Engineer: The target is a nucleotidyltransferase domain-containing protein from Cytophagaceae, possibly just one domain of it: MNKYGLDNDVLAEIAAIFEQYPPVSRVVLFGSRAMGTHRPGSDIDLAIEGDDLGLWDIVNLLDALEELDLLYSFDLLNRQNIAEPALIDHINRVGVPIYNRLPVTAS

The starting binder is a nanobody: EVQLVESGGGLVQAGESLRLSCAASGSILGTNPAGWYRQPPGKQREGVAAITKKGKTNYAESVKGRFAISKANAKNTVYLQMNSLRPEDTAVYYCKVADKGVDYWGQGTQVTVSS

Modelled complex:
Amino acid sequence: MNKYGLDNDVLAEIAAIFEQYPPVSRVVLFGSRAMGTHRPGSDIDLAIEGDDLGLWDIVNLLDALEELDLLYSFDLLNRQNIAEPALIDHINRVGVPIYNRLPVTAS
Amino acid sequence: EVQLVESGGGLVQAGESLRLSCAASGSILGTNPAGWYRQPPGKQREGVAAITKKGKTNYAESVKGRFAISKANAKNTVYLQMNSLRPEDTAVYYCKVADKGVDYWGQGTQVTVSS
């Protein structure tokens, strides 16, 4: 169990969901778990980044995460749609990247 | 084979409410996400609201606070409660369920909101 209250196996399962969803490029953990102030029942708060993410993409990803049948509840936000300055500052200040899609480099 | 049947559409005045229903065959709503889309006159179909199999909801910004999606798994039915209707909400409303990588759509129900 790491300082976010999530062990590496849980984080790997979460990352695998996003890896299977190509429009997603990056996922950032925020909220109480990112700050270390969470309780055992705290949500896993995720901000997702990617191209052309819409309402159905969020619901498909949330549904896939719930299918993992973990003891956690998820809250997913599309980072591009976040307009509240306090939330943007929070994510920038305490956010923890938990998934980054490796670029297909032609270097 | 999945079948979806929408009902509850009609003509209402601005500010009034309607409740749409989508009856699905089988037990598909207990194991799959569902949602509502709409197609306004002369526009492309757009997402309105969606609900996960475990009941988490998401809404288009234009309907937040006015529309509420819900479901009754025992009745295999998903609902859209539409409050404070505006003329801009005039559209054909479609139910959608995703199952095993396939999207299933209802035939649509017309909602017309007069000023």

With residues numbered sequentially along each chain, how does it sit?

Analyst: Mostly against a helix. The binder's Y37, A50, N58, K96 and A98 cover a hydrophobic patch formed by the target's L55, W56 and V59. Its P33 and CDR2 residues T52, K53, K54 and K56 meet a largely acidic stretch from L62 to D69. All structures and outcomes here are computed, with no lab measurement behind them.

Engineer: True or false: I51M, in CDR2, would boost predicted affinity.

Analyst: False; it stays about level. Isoleucine and methionine both only graze the target's V59, so the starting sequence remains the working design.

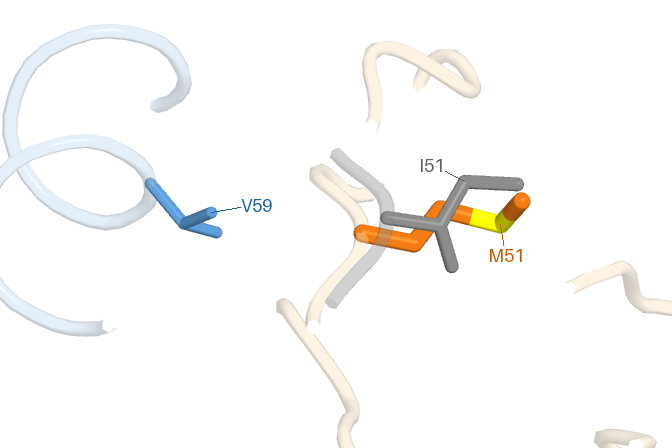
Close-up of I51M by target V59, with the old side chain gray, the new one orange and target residues blue. Each close-up shows one of several predicted models, with close polar atoms joined by dashes; the text counts only contacts that most of the models share.

Engineer: Would T52R make a stronger or a weaker candidate?

Analyst: Weaker, the prediction suggests. Threonine nestles against the target's L62, D63 and E66, hydrogen-bonding to E66. Arginine yields no reliable pose. Its charge suits those acids, but it is probably too long.

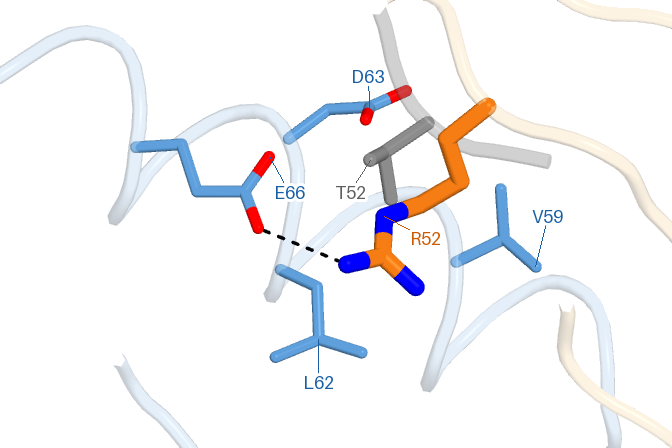
T52R with target V59, L62, D63 and E66.

Engineer: Is predicted binding gained or reduced with T52Y?

Analyst: Reduced. Threonine's contacts again give way to an uncertain placement. Tyrosine retains a hydroxyl, but its ring may not fit, so T52 stays.

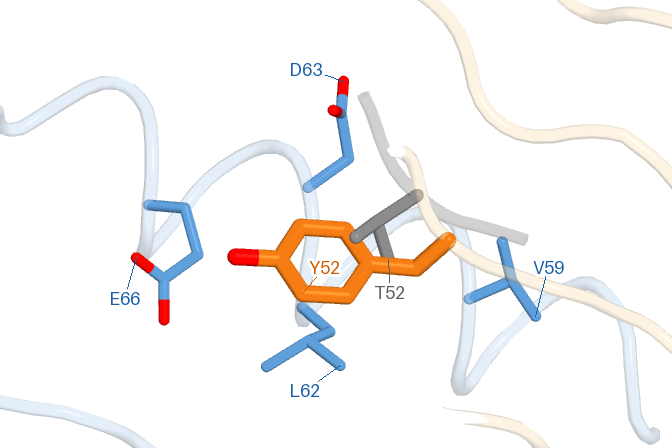
T52Y with target V59, L62, D63 and E66.

Engineer: If we swap in N58L, in CDR2, does the modelled binder hold on any differently?

Analyst: Yes, it holds on better. Asparagine touches only the target's L55, whereas leucine reaches its I58, V59 and L62. Covering that nonpolar surface with a nonpolar side chain likely outweighs binder T52 losing touch with D63. N58L joins the working design.

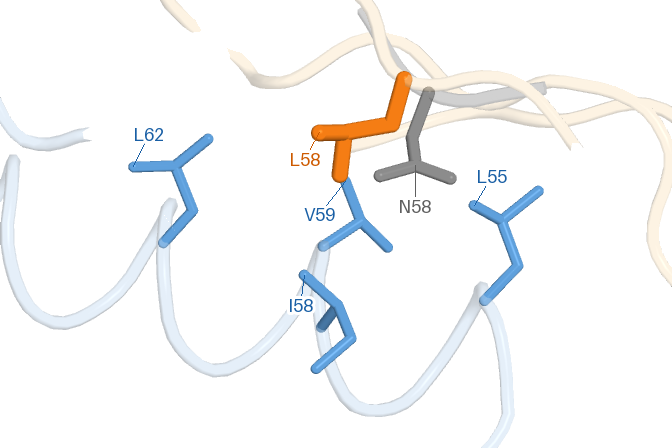
N58L with target L55, I58, V59 and L62.

Engineer: True or false: A50V, in CDR2, would raise predicted affinity.

Analyst: False; it falls sharply. Alanine's methyl group sits against the target's L55, W56 and V59, and with valine no dependable pose emerges. There seems to be no room for two more carbons.

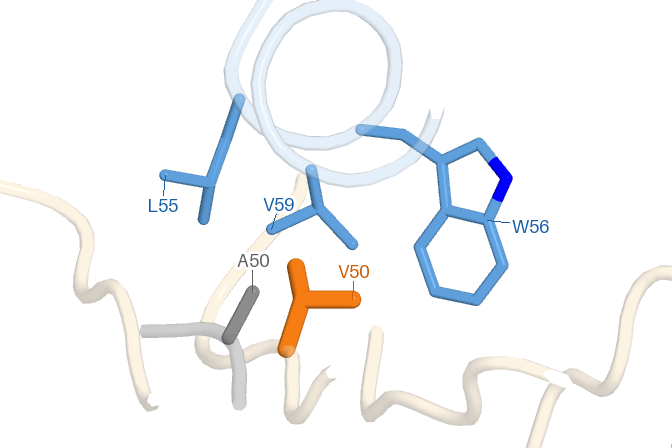
A50V with target L55, W56 and V59.

Engineer: Is K56Y predicted to be a stronger or a weaker binder?

Analyst: Weaker. Lysine lies against the target's L62 and hydrogen-bonds to the backbone of F74. Tyrosine keeps L62 and adds E66, but gives up that bond and the positive charge, either of which could explain the drop.

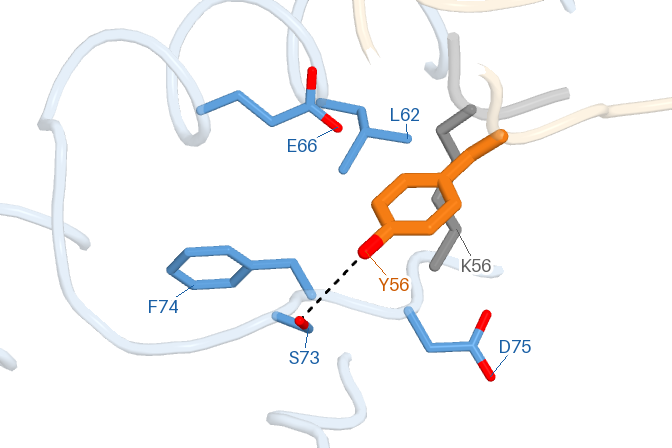
K56Y with target L62, E66, S73, F74 and D75.

Engineer: Does A50R gain or lose binding in the prediction?

Analyst: It loses a great deal, and the binder cannot be placed confidently. A long, charged side chain replaces the methyl against the target's L55, W56 and V59. Since valine also fares badly, size is the likely common cause.

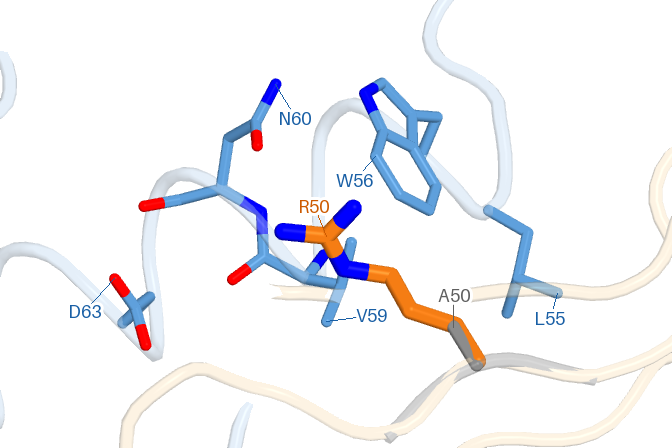
A50R laid onto the earlier design's pose, with target L55, W56, V59, N60 and D63.

Engineer: With T52I, is the expected hold any different?

Analyst: Not really. Isoleucine keeps the target's L62 and E66 and picks up D63, but loses the hydrogen bond to E66. Binder K56 gains a salt bridge to E66 and a hydrogen bond to S73, perhaps compensating. A compact, branched residue seems sufficient here. The working design keeps threonine.

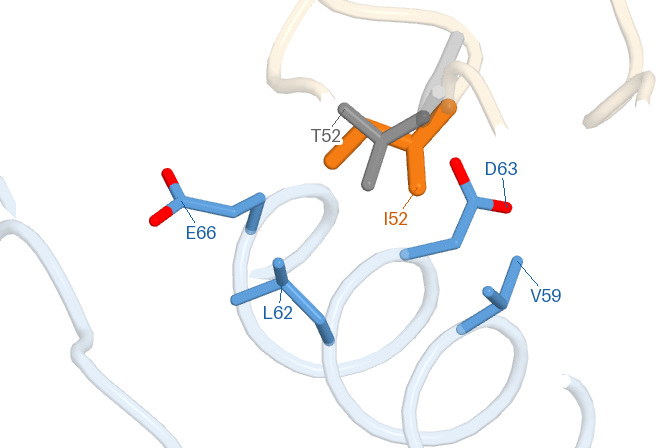
T52I with target V59, L62, D63 and E66.

Engineer: True or false: K54H would improve computed affinity.

Analyst: False; it goes down. Lysine forms a salt bridge with the target's D69 and a hydrogen bond to the E66 backbone. Histidine, shorter and mostly neutral, still touches E66 but makes neither. Binder T52 also loses its hydrogen bond, and a new contact from P33 to the target's V59 apparently cannot offset this.

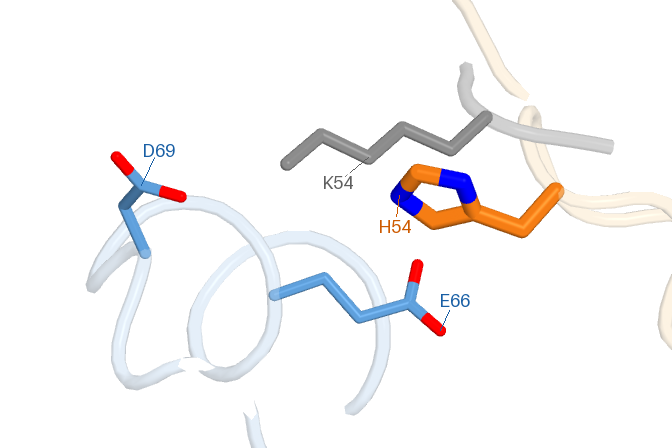
K54H with target E66 and D69.

Engineer: Would L58I be a stronger or a weaker candidate?

Analyst: Stronger, by prediction. The new isoleucine keeps the target's I58 and V59 and trades L62 for L55. Binder P33 now meets V59, and T52 regains D63. Branching nearer the backbone may seat the whole binder more snugly. L58I is carried forward.

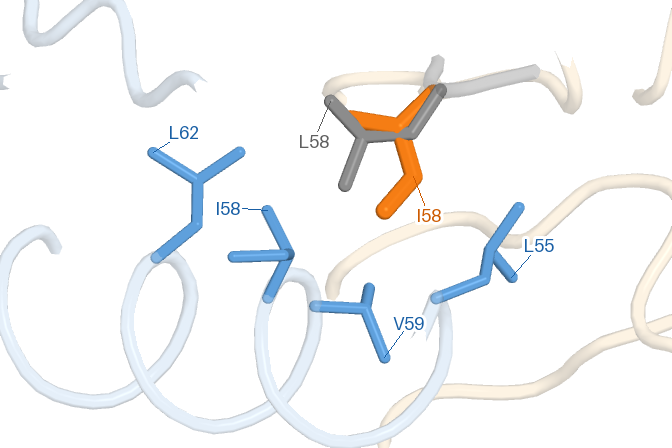
Binder L58I with target L55, I58, V59 and L62.

Engineer: Is modelled binding gained or reduced with K56R?

Analyst: Neither. Arginine preserves the contact with the target's L62 and the hydrogen bond to F74's backbone, and also touches E66. Either long, positive side chain seems to serve, and lysine stays.

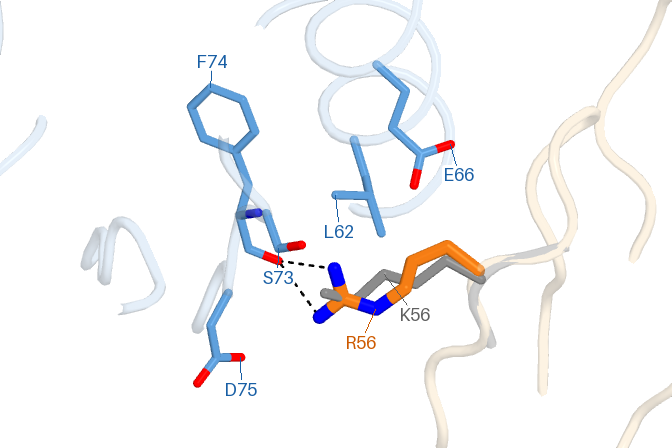
K56R with target L62, E66, S73, F74 and D75.

Engineer: If we swap in P33I, in CDR1, does the predicted grip change?

Analyst: Yes, it tightens. Proline touches the target's V59 and D63; isoleucine leaves V59, keeps D63 and reaches W56 and N60. Nonpolar contact with the tryptophan ring plausibly helps. P33I enters the working design.

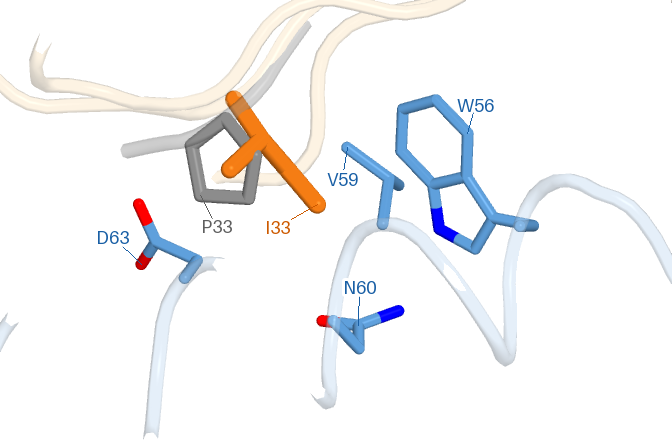
P33I with target W56, V59, N60 and D63.

Engineer: True or false: K53R would boost expected affinity.

Analyst: False; it stays about level. Both residues hold the target's D63 through a salt bridge and a backbone hydrogen bond. Arginine also pairs with E67, without evident benefit, so lysine remains.

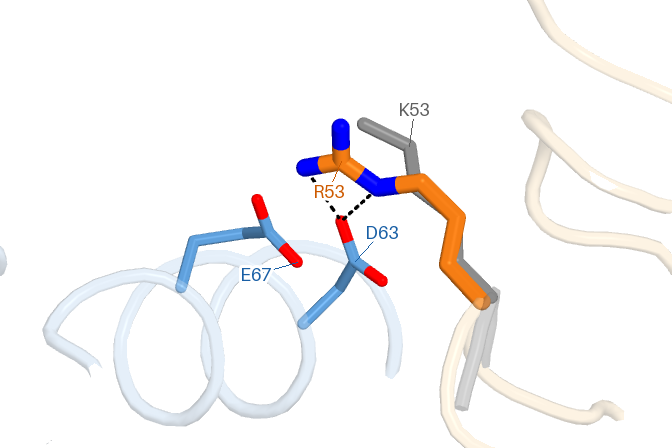
K53R with target D63 and E67.

Engineer: On the current working design, would T52R be stronger or weaker?

Analyst: Much weaker, according to the prediction. Threonine's fit against the target's L62, D63 and E66 is replaced by no trustworthy pose. The changes at binder positions 33 and 58 seem to have made no room for arginine.

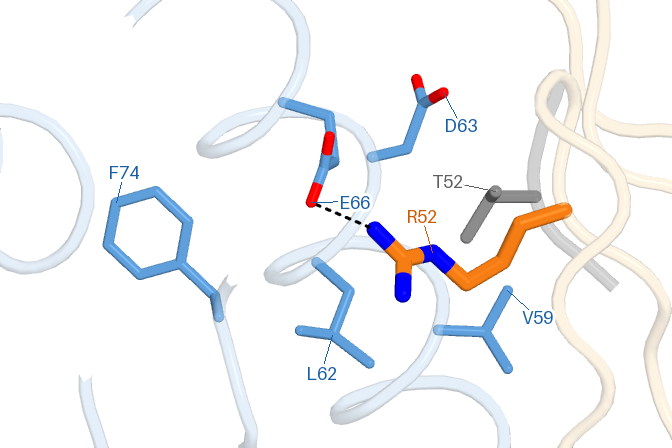
T52R with target V59, L62, D63, E66 and F74.

Engineer: Is predicted binding gained or reduced with L29I, in CDR1?

Analyst: Neither; it is essentially unchanged. Neither residue touches the target consistently. Binder K53 gains contact with E67 while A50 loses W56, and the change is not kept.

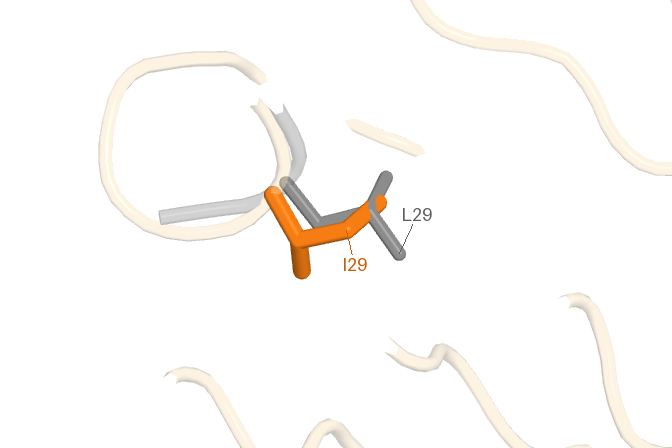
L29I, with no target residue close enough to be drawn.

Engineer: With I58W in the binder, does the modelled hold differ?

Analyst: Yes, it loses much of its hold. Tryptophan touches the same target residues, L55, I58 and V59, so those contacts don't explain it. But binder A50 loses W56 and T52 loses its close fit against E66, suggesting the large ring pushes CDR2 out of place.

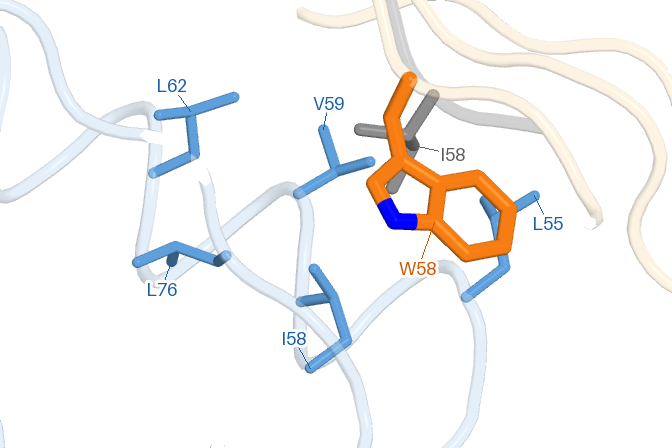
Binder I58W with target L55, I58, V59, L62 and L76.

Engineer: Which design comes out best overall?

Analyst: The one carrying P33I and N58I, the latter reached through leucine: EVQLVESGGGLVQAGESLRLSCAASGSILGTNIAGWYRQPPGKQREGVAAITKKGKTIYAESVKGRFAISKANAKNTVYLQMNSLRPEDTAVYYCKVADKGVDYWGQGTQVTVSS

It is predicted to bind far better than the start, though its modelled interface is only moderately confident.

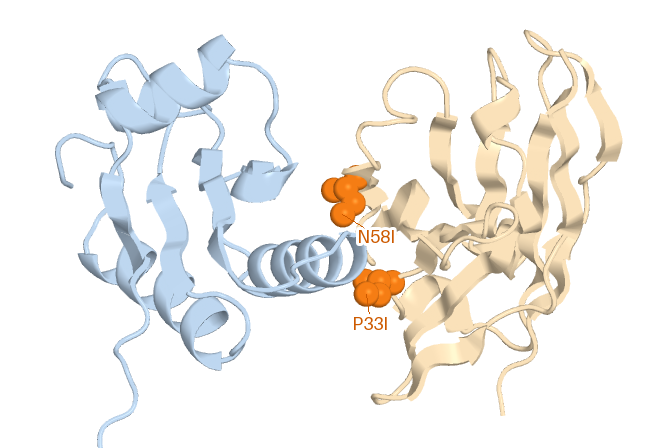
The whole final complex, with the target pale blue, the binder pale orange and side chains differing from the start as orange spheres.

Engineer: What does this target want from a binder?

Analyst: The predictions favor a close nonpolar fit to its helix, with positive charges along the acidic end. On the hydrophobic patch, they favor isoleucine at binder positions 33 and 58, with tiny alanine at 50. Binder K96 and A98 also cover the target's W56, though neither is varied here.

At the acidic end, they favor compact threonine or isoleucine at binder position 52, lysine or arginine at 53 for the target's D63, and lysine at 54 for D69. Lysine or arginine also suits 56, although its bond to the target's F74 is absent from the final model. They disfavor valine or arginine at 50, arginine or tyrosine at 52, histidine at 54, tyrosine at 56 and tryptophan at 58.